# Reading an antibody interface with RNA pyrophosphohydrolase

The starting design is an antibody Fv that sits across loops and strands of an RNA pyrophosphohydrolase from Planococcaceae. All structures and binding effects described here come from computation, not from experiment.

Target sequence: MMVELRKKVLAYITRGDGPDQQLLVYTMKDHPESGVQVPGGTIDRGELLMDALYREIEEETGILKDDLVLIGKLAKNTYFPRHRDRKYERTIFQLEYKGDGPDQWEHTVTGEGKDQGLELEIRWMRLSDIPDLAEKQDMAIDAL

Starting design: VH: QITLKESGPTLVKPTQTLTLTCTVSGFSLTSYFVHWIRQPPGKALEWLGVIHTNGNTLYNAAFMSRLTITKDNSKNQVVLTMNNMDPVDTATYYCARYNKRIGELEYWGQGTLVTVSS VL: DIQMTQSPSSLSASVGDRVTITCKASQDINENLAWYQQKPGKAPKLLIYDADKRLTGVPDRFSGSGYGTDFTFTISSLQPEDIATYFCQQSKKRPATFGQGTKLEIK

In silico complex, binder last:
């Protein structure tokens, strides 16, 4: 009997190089308790992993695939919790931003899901300034 | 303390317009979505719609021709208006707050029963 | 719209029994499933989110499992205060849709 697989992706979108390299992060408007986050979400059944990555980025930031260059996979964690019926798999990718958009902006989450309409504040942060991210999303920061 | 409370008429005649008010406390309508859900006696809950923090709305297609949700952020009120009521619209009406962290409707009002009859 | 089909529609069990309720989605919803308890005359109470995560303050005897289309809610050792109607709700795609409920009684 196969264990149900929960597949998730995170996007580490970077720009710049050296000590000035920056990561794209967001916060939920007026909700500091939600923490600082990176784009990501669940891969739908039958959806290609890369399609999910770009879909989540666009839904949560408005950044289009054409403004991004995939650099590579930074991490993949697989876990079989003893107390749950599912396998957890989180894959973290680095993408380089090639666009000329603003240094910060507000974005309303698109898509058809429960998060449609959430208002996010999106900004670039230097890697040295990155706080602990929500839900341990910072687990691969050291691989950048 | 987070609370939501529905108020309005408990009896409405067929063809009349129902107006219900959800009064919220312990959070700001500029920060959280509020949903309306109803439950006909003995039947499953039905999602009616949501008003987002910026005032935009999304309605269940089954009701959208008759349904309007508005809010007044300063009064902590969300208002449901449903036109052309029919006896099949008899139900308990709830407002509820979405919790982004858990991704579900965590806080519900106590509900108000609306009976539609002659 | 995503239809949620719940089984059984009613159930009688004794205190201490293991109770199992199932919910089937008409299309893949990943883990976007919640379980609610509703006592007569009361608003629904959220117990389980993300298919298998208990909300803070929910007793350990309540659990959920599943992914995709087939989901299970379990009460490991039924208590007298667990008399209620239980139902699932998908949150993958709007409009949110609910199972018809399972009325649980103590025999």
């Amino acid at each position: 009997m196969m264990v149900e697989l929960r597949k998730k992706v995170l996007a580490y979108i970077t720009r710049g190089d050296g000590p000035d390299q920056q990561l794209l992060v967001y916060t939920m408007k007026d909700h500091p308790e939600s923490g600082v986050q990176v784009p990501g979400g669940t891969i739908d059944r039958g959806e290609l992993l890369m399609d999910a990555l770009y879909r989540e980025i666009e839904e949560e930031t408005g950044i289009l695939k054409d403004d991004l260059v995939l650099i590579g996979k930074l991490a993949k964690n697989t876990y079989f919790p003893r107390h749950r019926d599912r396998k957890y798999e989180r894959t973290i990718f680095q993408l380089e931003y090639k666009g000329d958009g603003p240094d910060q902006w507000e974005h309303t989450v698109t898509g058809e899901g429960k998060d449609q309409g959430l208002e996010l504040e999106i900004r670039w942060m230097r890697l040295s300034d990155i706080p602990d991210l929500a839900e341990k999303q910072d687990m691969a920061i050291d691989a950048l | 303390q987070i609370t939501l409370k529905e108020s309005g008429p408990t009896l409405v005649k067929p063809t009349q317009t129902l107006t219900l008010t959800c009064t919220v406390s312990g959070f700001s309508l500029t920060s959280y979505f509020v949903h309306w859900i109803r439950q006909p006696p003995g039947k499953a809950l039905e999602w009616l719609g949501v008003i987002h923090t910026n005032g935009n709305t999304l309605y269940n297609a089954a009701f959208m021709s008759r349904l309007t949700i508005t809010k007044d952020n300063s009064k902590n009120q969300v208002v449901l208006t449903m036109n052309n009521m029919d006896p099949v619209d008899t139900a308990t009406y709830y407002c509820a707050r979405y919790n982004k962290r858990i991704g579900e409707l965590e806080y519900w009002g106590q509900g108000t029963l609306v009976t539609v009859s002659s | 719209d995503i239809q949620m089909t719940q089984s059984p529609s009613s159930l009688s069990a004794s205190v201490g029994d293991r109770v199992t309720i199932t919910c089937k989605a008409s299309q893949d919803i990943n883990e976007n499933l919640a379980w609610y308890q509703q006592k007569p005359g009361k608003a629904p109470k959220l117990l389980i989110y993300d298919a298998d995560k208990r909300l803070t303050g929910v007793p350990d005897r309540f659990s959920g499992s599943g992914y995709g289309t087939d989901f299970t809610f379990t009460i490991s050792s039924l208590q007298p205060e667990d008399i209620a109607t239980y139902f699932c709700q998908q949150s993958k795609k709007r409009p949110a849709t609910f199972g018809q409920g399972t009325k649980l009684e103590i025999k």

Residues are numbered sequentially along each chain. The heavy chain meets target His31 and the stretch from Lys114 to Glu119. The light chain forms salt bridges with target Arg6, Lys8, Asp44, Arg45, Arg86 and Glu112, and also reaches Lys114. Each mutant is compared with its parent, the best design up to that point.

## 1. Light N30Y

Light Asn30, in CDR-L1, rests against target Thr42 and hydrogen-bonds to Asp44. With tyrosine here, computed binding goes down sharply. No reliable pose emerges, but the large ring may not fit where the short amide does.

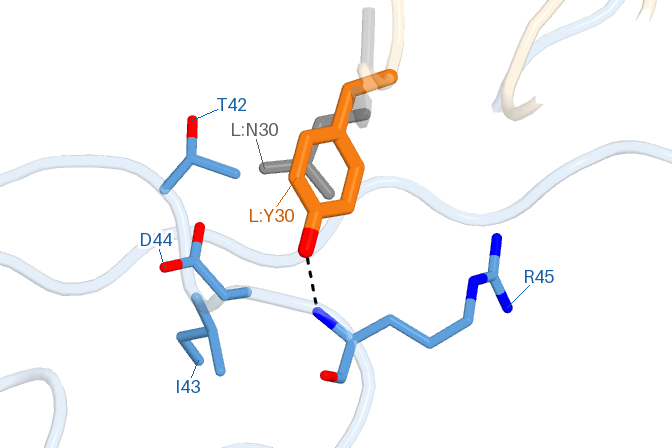
Light N30Y beside target Thr42 and Asp44, with the old side chain gray, the new one orange and target residues blue. Dashes in these pictures mark polar contacts in a single prediction; the discussion ignores those that don't recur across predictions.

## 2. Light E31A + D52F

Light Glu31 forms salt bridges with target Arg6 and Lys8, and light Asp52 with target Arg86. Predicted binding is essentially unchanged, so the parent stays. Light Ala31 only grazes target Arg6, while light Phe52 lies against target Arg6, His83, Asp85 and Arg86. This packing, with a new bridge from light Asp50 to target Arg6, may offset the lost charge pairs.

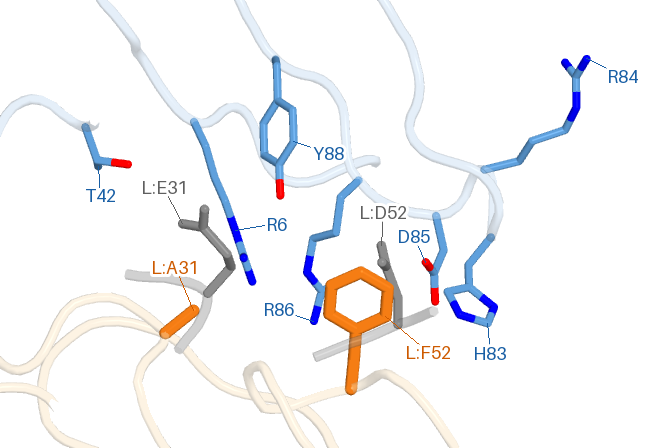
Light E31A + D52F with target Arg6, His83, Asp85 and Arg86.

## 3. Heavy F33N + H52F

Heavy Phe33 covers target Gln116, Gly117 and Leu118, while heavy His52 hydrogen-bonds to the backbone of target Gln116. The pair of mutations is expected to reduce affinity greatly. The complex cannot be modelled with confidence, though losing both an aromatic cover and a hydrogen bond is a plausible cause.

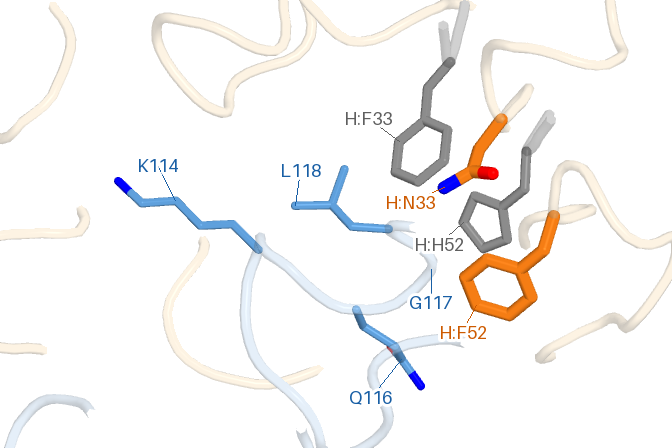
Heavy F33N + H52F near target Gln116, Gly117 and Leu118.

## 4. Light E31D + D50H

Light Glu31 pairs with target Arg6 and Lys8, and light Asp50 sits at the fringe of target Arg6, Arg86 and Lys114. Predicted binding is much reduced. There is no dependable pose to inspect; shortening one acid and removing another may poorly suit this basic patch.

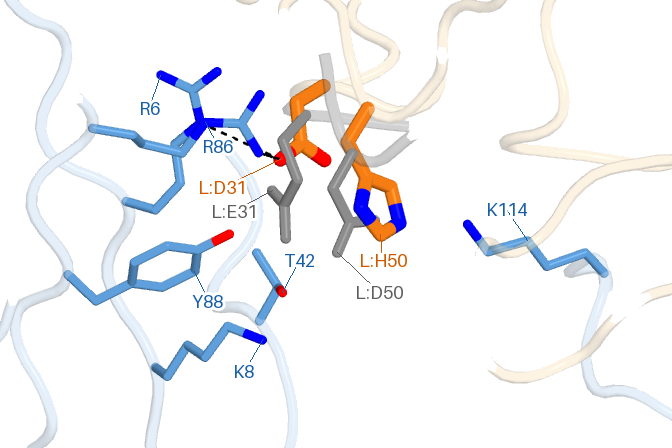
Light E31D + D50H among target Arg6, Lys8, Arg86 and Lys114.

## 5. Light S91R

Light Ser91, in CDR-L3, just brushes target Lys114. Arginine here is expected to hurt binding. Its placement is uncertain, but a long, positive side chain could crowd and repel the lysine.

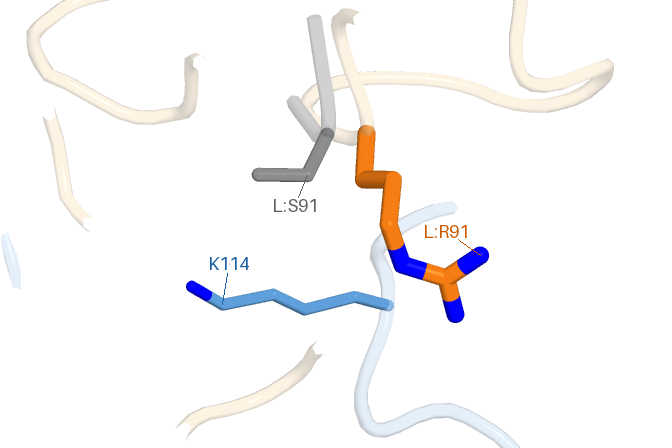
Light S91R next to target Lys114.

## 6. Light N32D

Light Asn32, in CDR-L1, hydrogen-bonds to target Lys114. Computed binding goes up, and this mutant becomes the parent. Light Asp32 now forms a salt bridge with the same lysine. Aspartate has nearly the shape of asparagine, so it probably adds charge attraction without disturbing the fit.

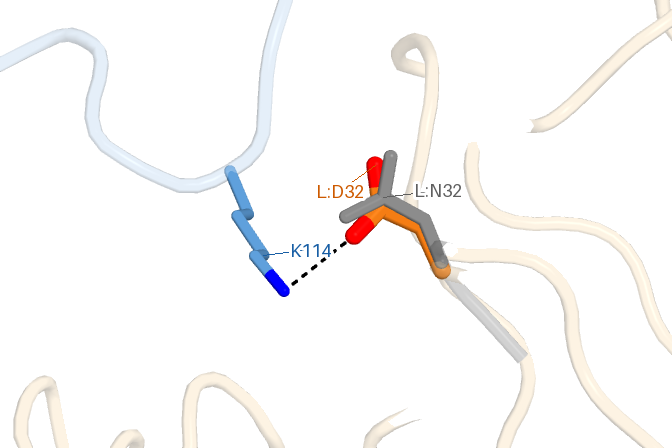
Light N32D next to target Lys114.

## 7. Heavy K100H + light D50K

Heavy Lys100, in CDR-H3, contacts target Met28 and Leu118 and forms a salt bridge with Asp115. Light Asp50 has a backbone hydrogen bond with target Arg86. Together the mutations are expected to enhance affinity, and both are carried forward.

Heavy His100 gives up the bridge but nestles among target Met28, His31 and Leu118 and hydrogen-bonds to Ser34. Light Lys50 lands near the like charge of target Lys114. The histidine's fit looks the likelier benefit, although neither mutation is tested alone.

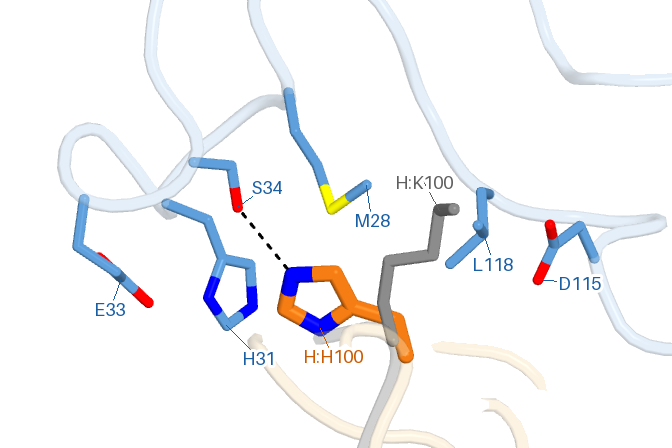
Heavy K100H with target Met28, His31, Ser34, Asp115 and Leu118.

## 8. Heavy S31G + Y32T

Both CDR-H1 residues engage target His31: heavy Ser31 by a backbone hydrogen bond, heavy Tyr32 by packing. Predicted binding is reduced. Glycine keeps the backbone bond, but threonine makes no lasting contact, suggesting that the ring matters. Heavy Thr53 also loses its bond to target Glu119, and heavy His100 its contact with target Leu118.

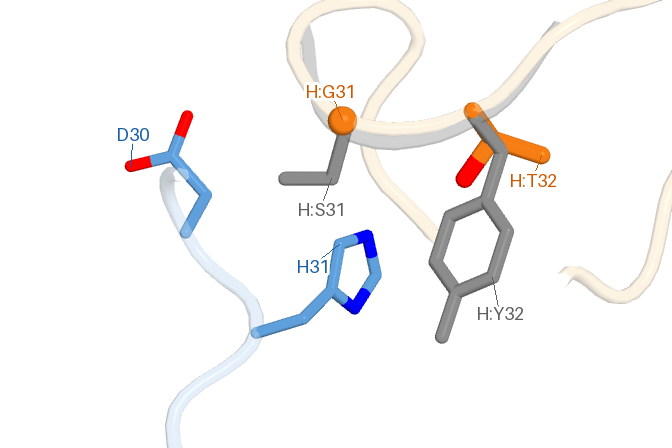
Heavy S31G + Y32T beside target Asp30 and His31.

## 9. Heavy S31K + light K93R

Heavy Ser31 makes its backbone bond to target His31, and light Lys93 pairs with target Glu112. Computed binding goes down. Both interactions survive, while heavy Lys31 adds contact with target Asp30 and light Arg93 a bridge to target Asp44. Heavy Thr53 again loses its bond to target Glu119, which may contribute, but the contacts do not clearly explain the result.

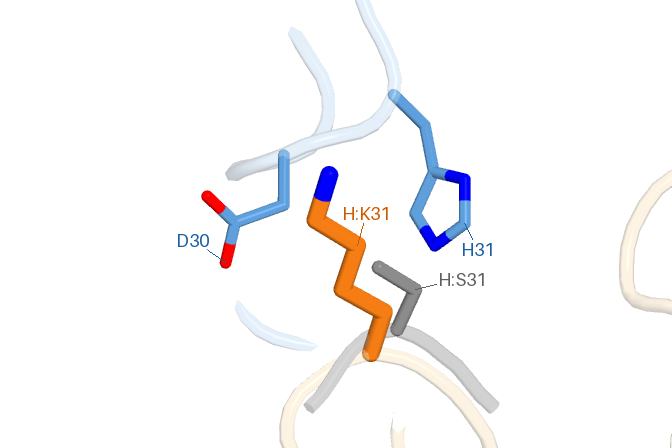
Heavy S31K beside target Asp30 and His31.

## 10. Light K53R

Light Lys53, in CDR-L2, has no persistent partner on the target. Arginine leaves predicted binding about the same and is not kept. It reaches target His83 and hydrogen-bonds to Tyr88, and light Lys50 no longer sits close to target Lys114. However, the new arginine approaches target Arg86, where repulsion may cancel these gains.

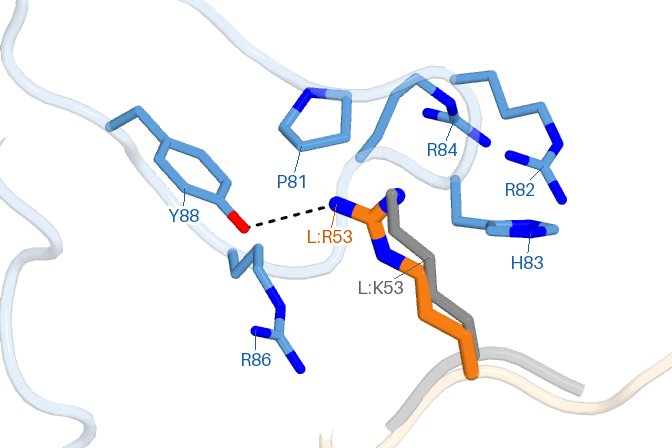
Light K53R near target His83, Arg86 and Tyr88.

## 11. Heavy Y98W + light N30H

Heavy Tyr98 leans on target Lys114 and hydrogen-bonds to Asp115, while light Asn30 bonds to target Asp44. This combination is expected to reduce affinity. Heavy Trp98 touches target Lys114 and Leu118, and light His30 touches target Thr42 and Asp44, but both hydrogen bonds disappear. Heavy His100 also loses contact with target Leu118. Extra bulk seems a poor substitute for bonds to these acids.

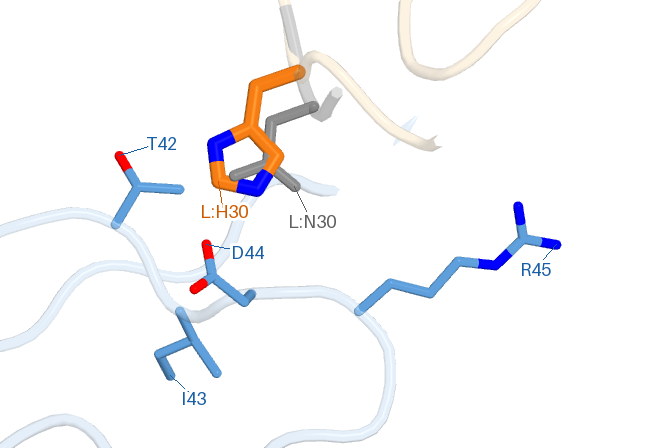
Light N30H beside target Thr42 and Asp44.

## 12. Heavy H52F + light D52S

Heavy His52 bonds to the backbone of target Gln116, and light Asp52 bridges to target Arg6 and Arg86 in this parent. The mutations are expected to hurt binding. Phenylalanine lies against target Gln116 and Gly117 without the hydrogen bond, and serine finds no stable partner. The polar losses apparently outweigh new packing by light Tyr67 and Ser91.

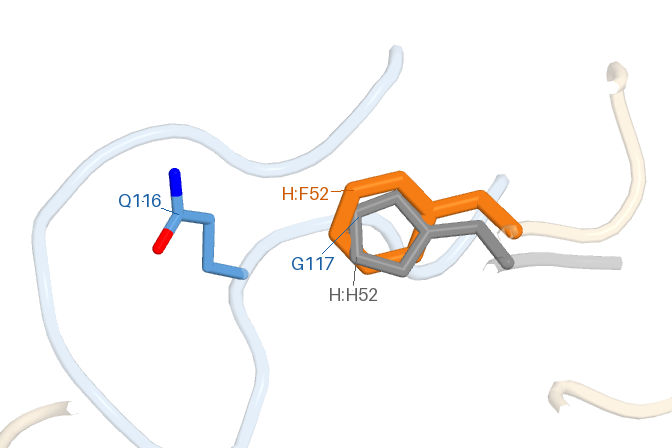
Heavy H52F with target Gln116 and Gly117.

## 13. Light R94I

Light Arg94, in CDR-L3, hydrogen-bonds to the backbone of target Lys114 and Gln116, and pairs backbone to backbone with Glu112. Computed binding hardly moves, and the parent is retained. Isoleucine preserves the main-chain bond and settles against target Gly113, perhaps compensating for the lost side-chain bonds.

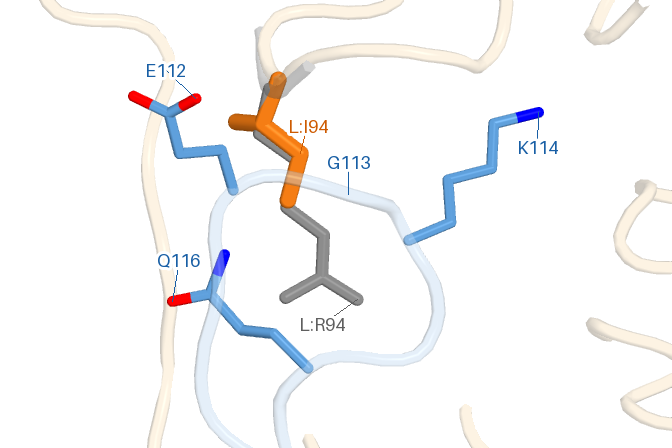
Light R94I along target Glu112, Gly113, Lys114 and Gln116.

## 14. Heavy L58D + light K50Y

Heavy Leu58 skims target Gln116, and light Lys50 sits near the positive target Lys114. Predicted binding is improved, making this mutant the parent. Heavy Asp58 remains peripheral, and light Tyr50 only lightly meets target Arg86 and Lys114. Nearby, light Glu31 gains a bridge to target Arg86, and light Ser91 gains packing against target Lys114 as light Arg94 loses it. Relief of repulsion is a reasonable explanation, but the two mutations' effects are not separated.

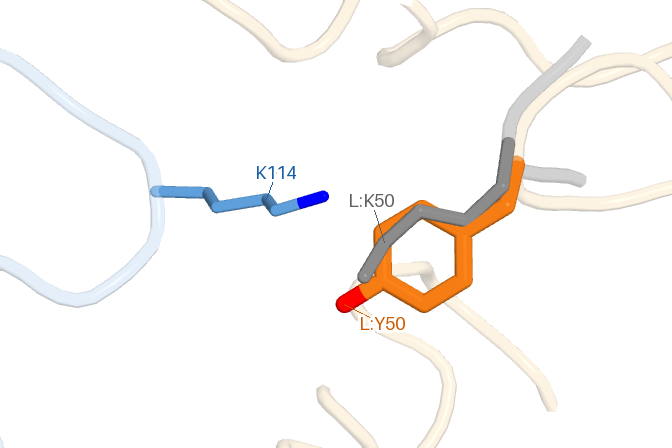
Light K50Y near target Lys114.

## 15. Heavy H52F + light D32Y

Heavy His52 holds the backbone of target Gln116, and light Asp32 pairs with target Lys114. Computed binding goes down steeply, with no trustworthy pose. Phenylalanine cannot supply the hydrogen bond, nor tyrosine the charge, so two anchors on the same target loop are probably lost.

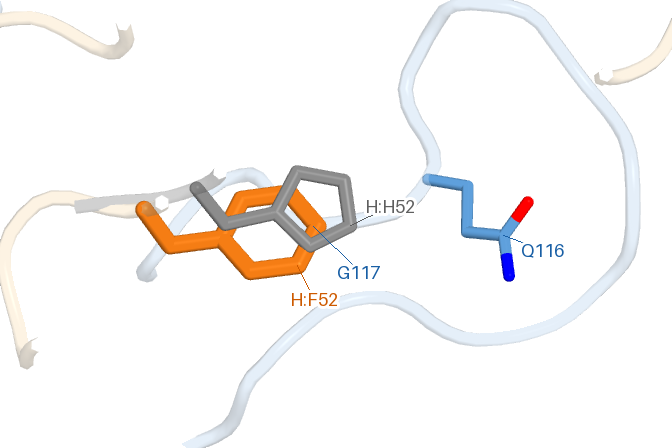
Heavy H52F beside target Gln116 and Gly117.

## 16. Light K53T + R94I

Light Lys53 now lies near the like charge of target Arg82, while light Arg94 bonds to target Glu112, Lys114 and Gln116. Predicted binding is reduced. Light Thr53 scarcely reaches target His83, and light Ile94 keeps only the main-chain bond. Light Ser91 and Lys93 also lose their packing against target Lys114 and Glu112, respectively. Since R94I alone is about neutral in an earlier parent, the cost may come from K53T, the combination or the changed surroundings.

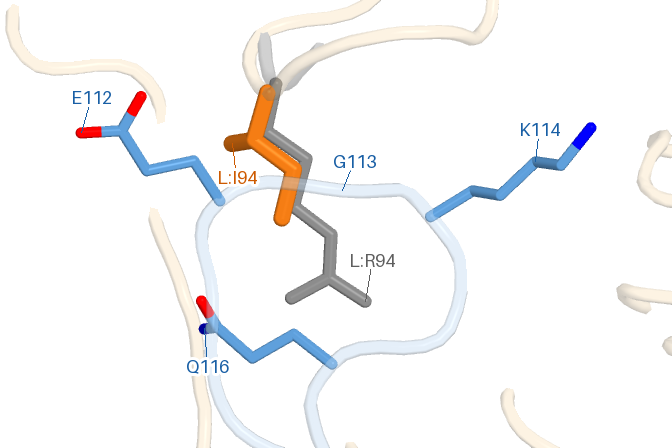
Light R94I with target Glu112, Gly113, Lys114 and Gln116.

## What this target wants from a binder

The best design is mutant 14, with predicted binding far better than at the start. Relative to the starting design, it carries heavy L58D + K100H and light N32D + D50Y.

Final design: VH: QITLKESGPTLVKPTQTLTLTCTVSGFSLTSYFVHWIRQPPGKALEWLGVIHTNGNTDYNAAFMSRLTITKDNSKNQVVLTMNNMDPVDTATYYCARYNHRIGELEYWGQGTLVTVSS VL: DIQMTQSPSSLSASVGDRVTITCKASQDINEDLAWYQQKPGKAPKLLIYYADKRLTGVPDRFSGSGYGTDFTFTISSLQPEDIATYFCQQSKKRPATFGQGTKLEIK

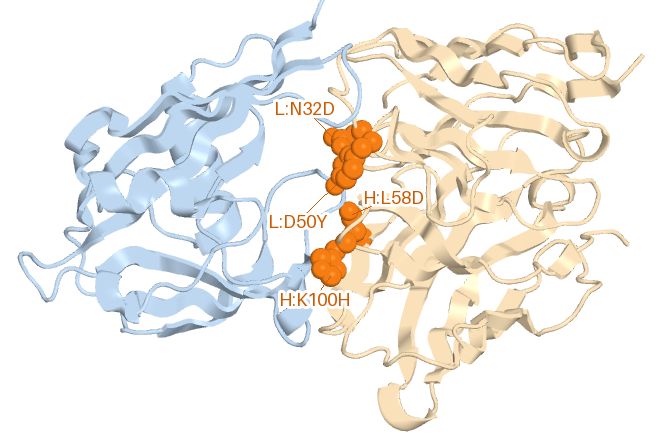
The final complex, with the target pale blue, the binder pale orange and side chains that differ from the start as orange spheres.

The predictions favor a polar grip on the target segment from Glu112 to Glu119. The clearest preference is a short acid at light 32, facing target Lys114. Around it, heavy His52, Thr53 and Tyr98 and light Arg94 supply hydrogen bonds, and light Lys93 a salt bridge. Rings at heavy 32, 33 and 100 cover the surface around target His31 and Leu118, though support for these comes from paired mutations.

Elsewhere, the modelled interface matches charges: light Glu31 and Asp52 face the patch formed by target Arg6 and Arg86, light Asp28 meets target Arg45, and light Lys92 joins the small, polar light Asn30 at target Asp44. Aromatic packing at light 52 may stand in for some of that charge pairing, without a net gain.

The predictions argue against bulky residues at light 30 and arginine at light 91, and more tentatively favor a neutral side chain over lysine at light 50. Every mutant with phenylalanine at heavy 52 also fares worse, always alongside a second mutation. Overall, they favor keeping fitted hydrogen bonds over exchanging them for bulk.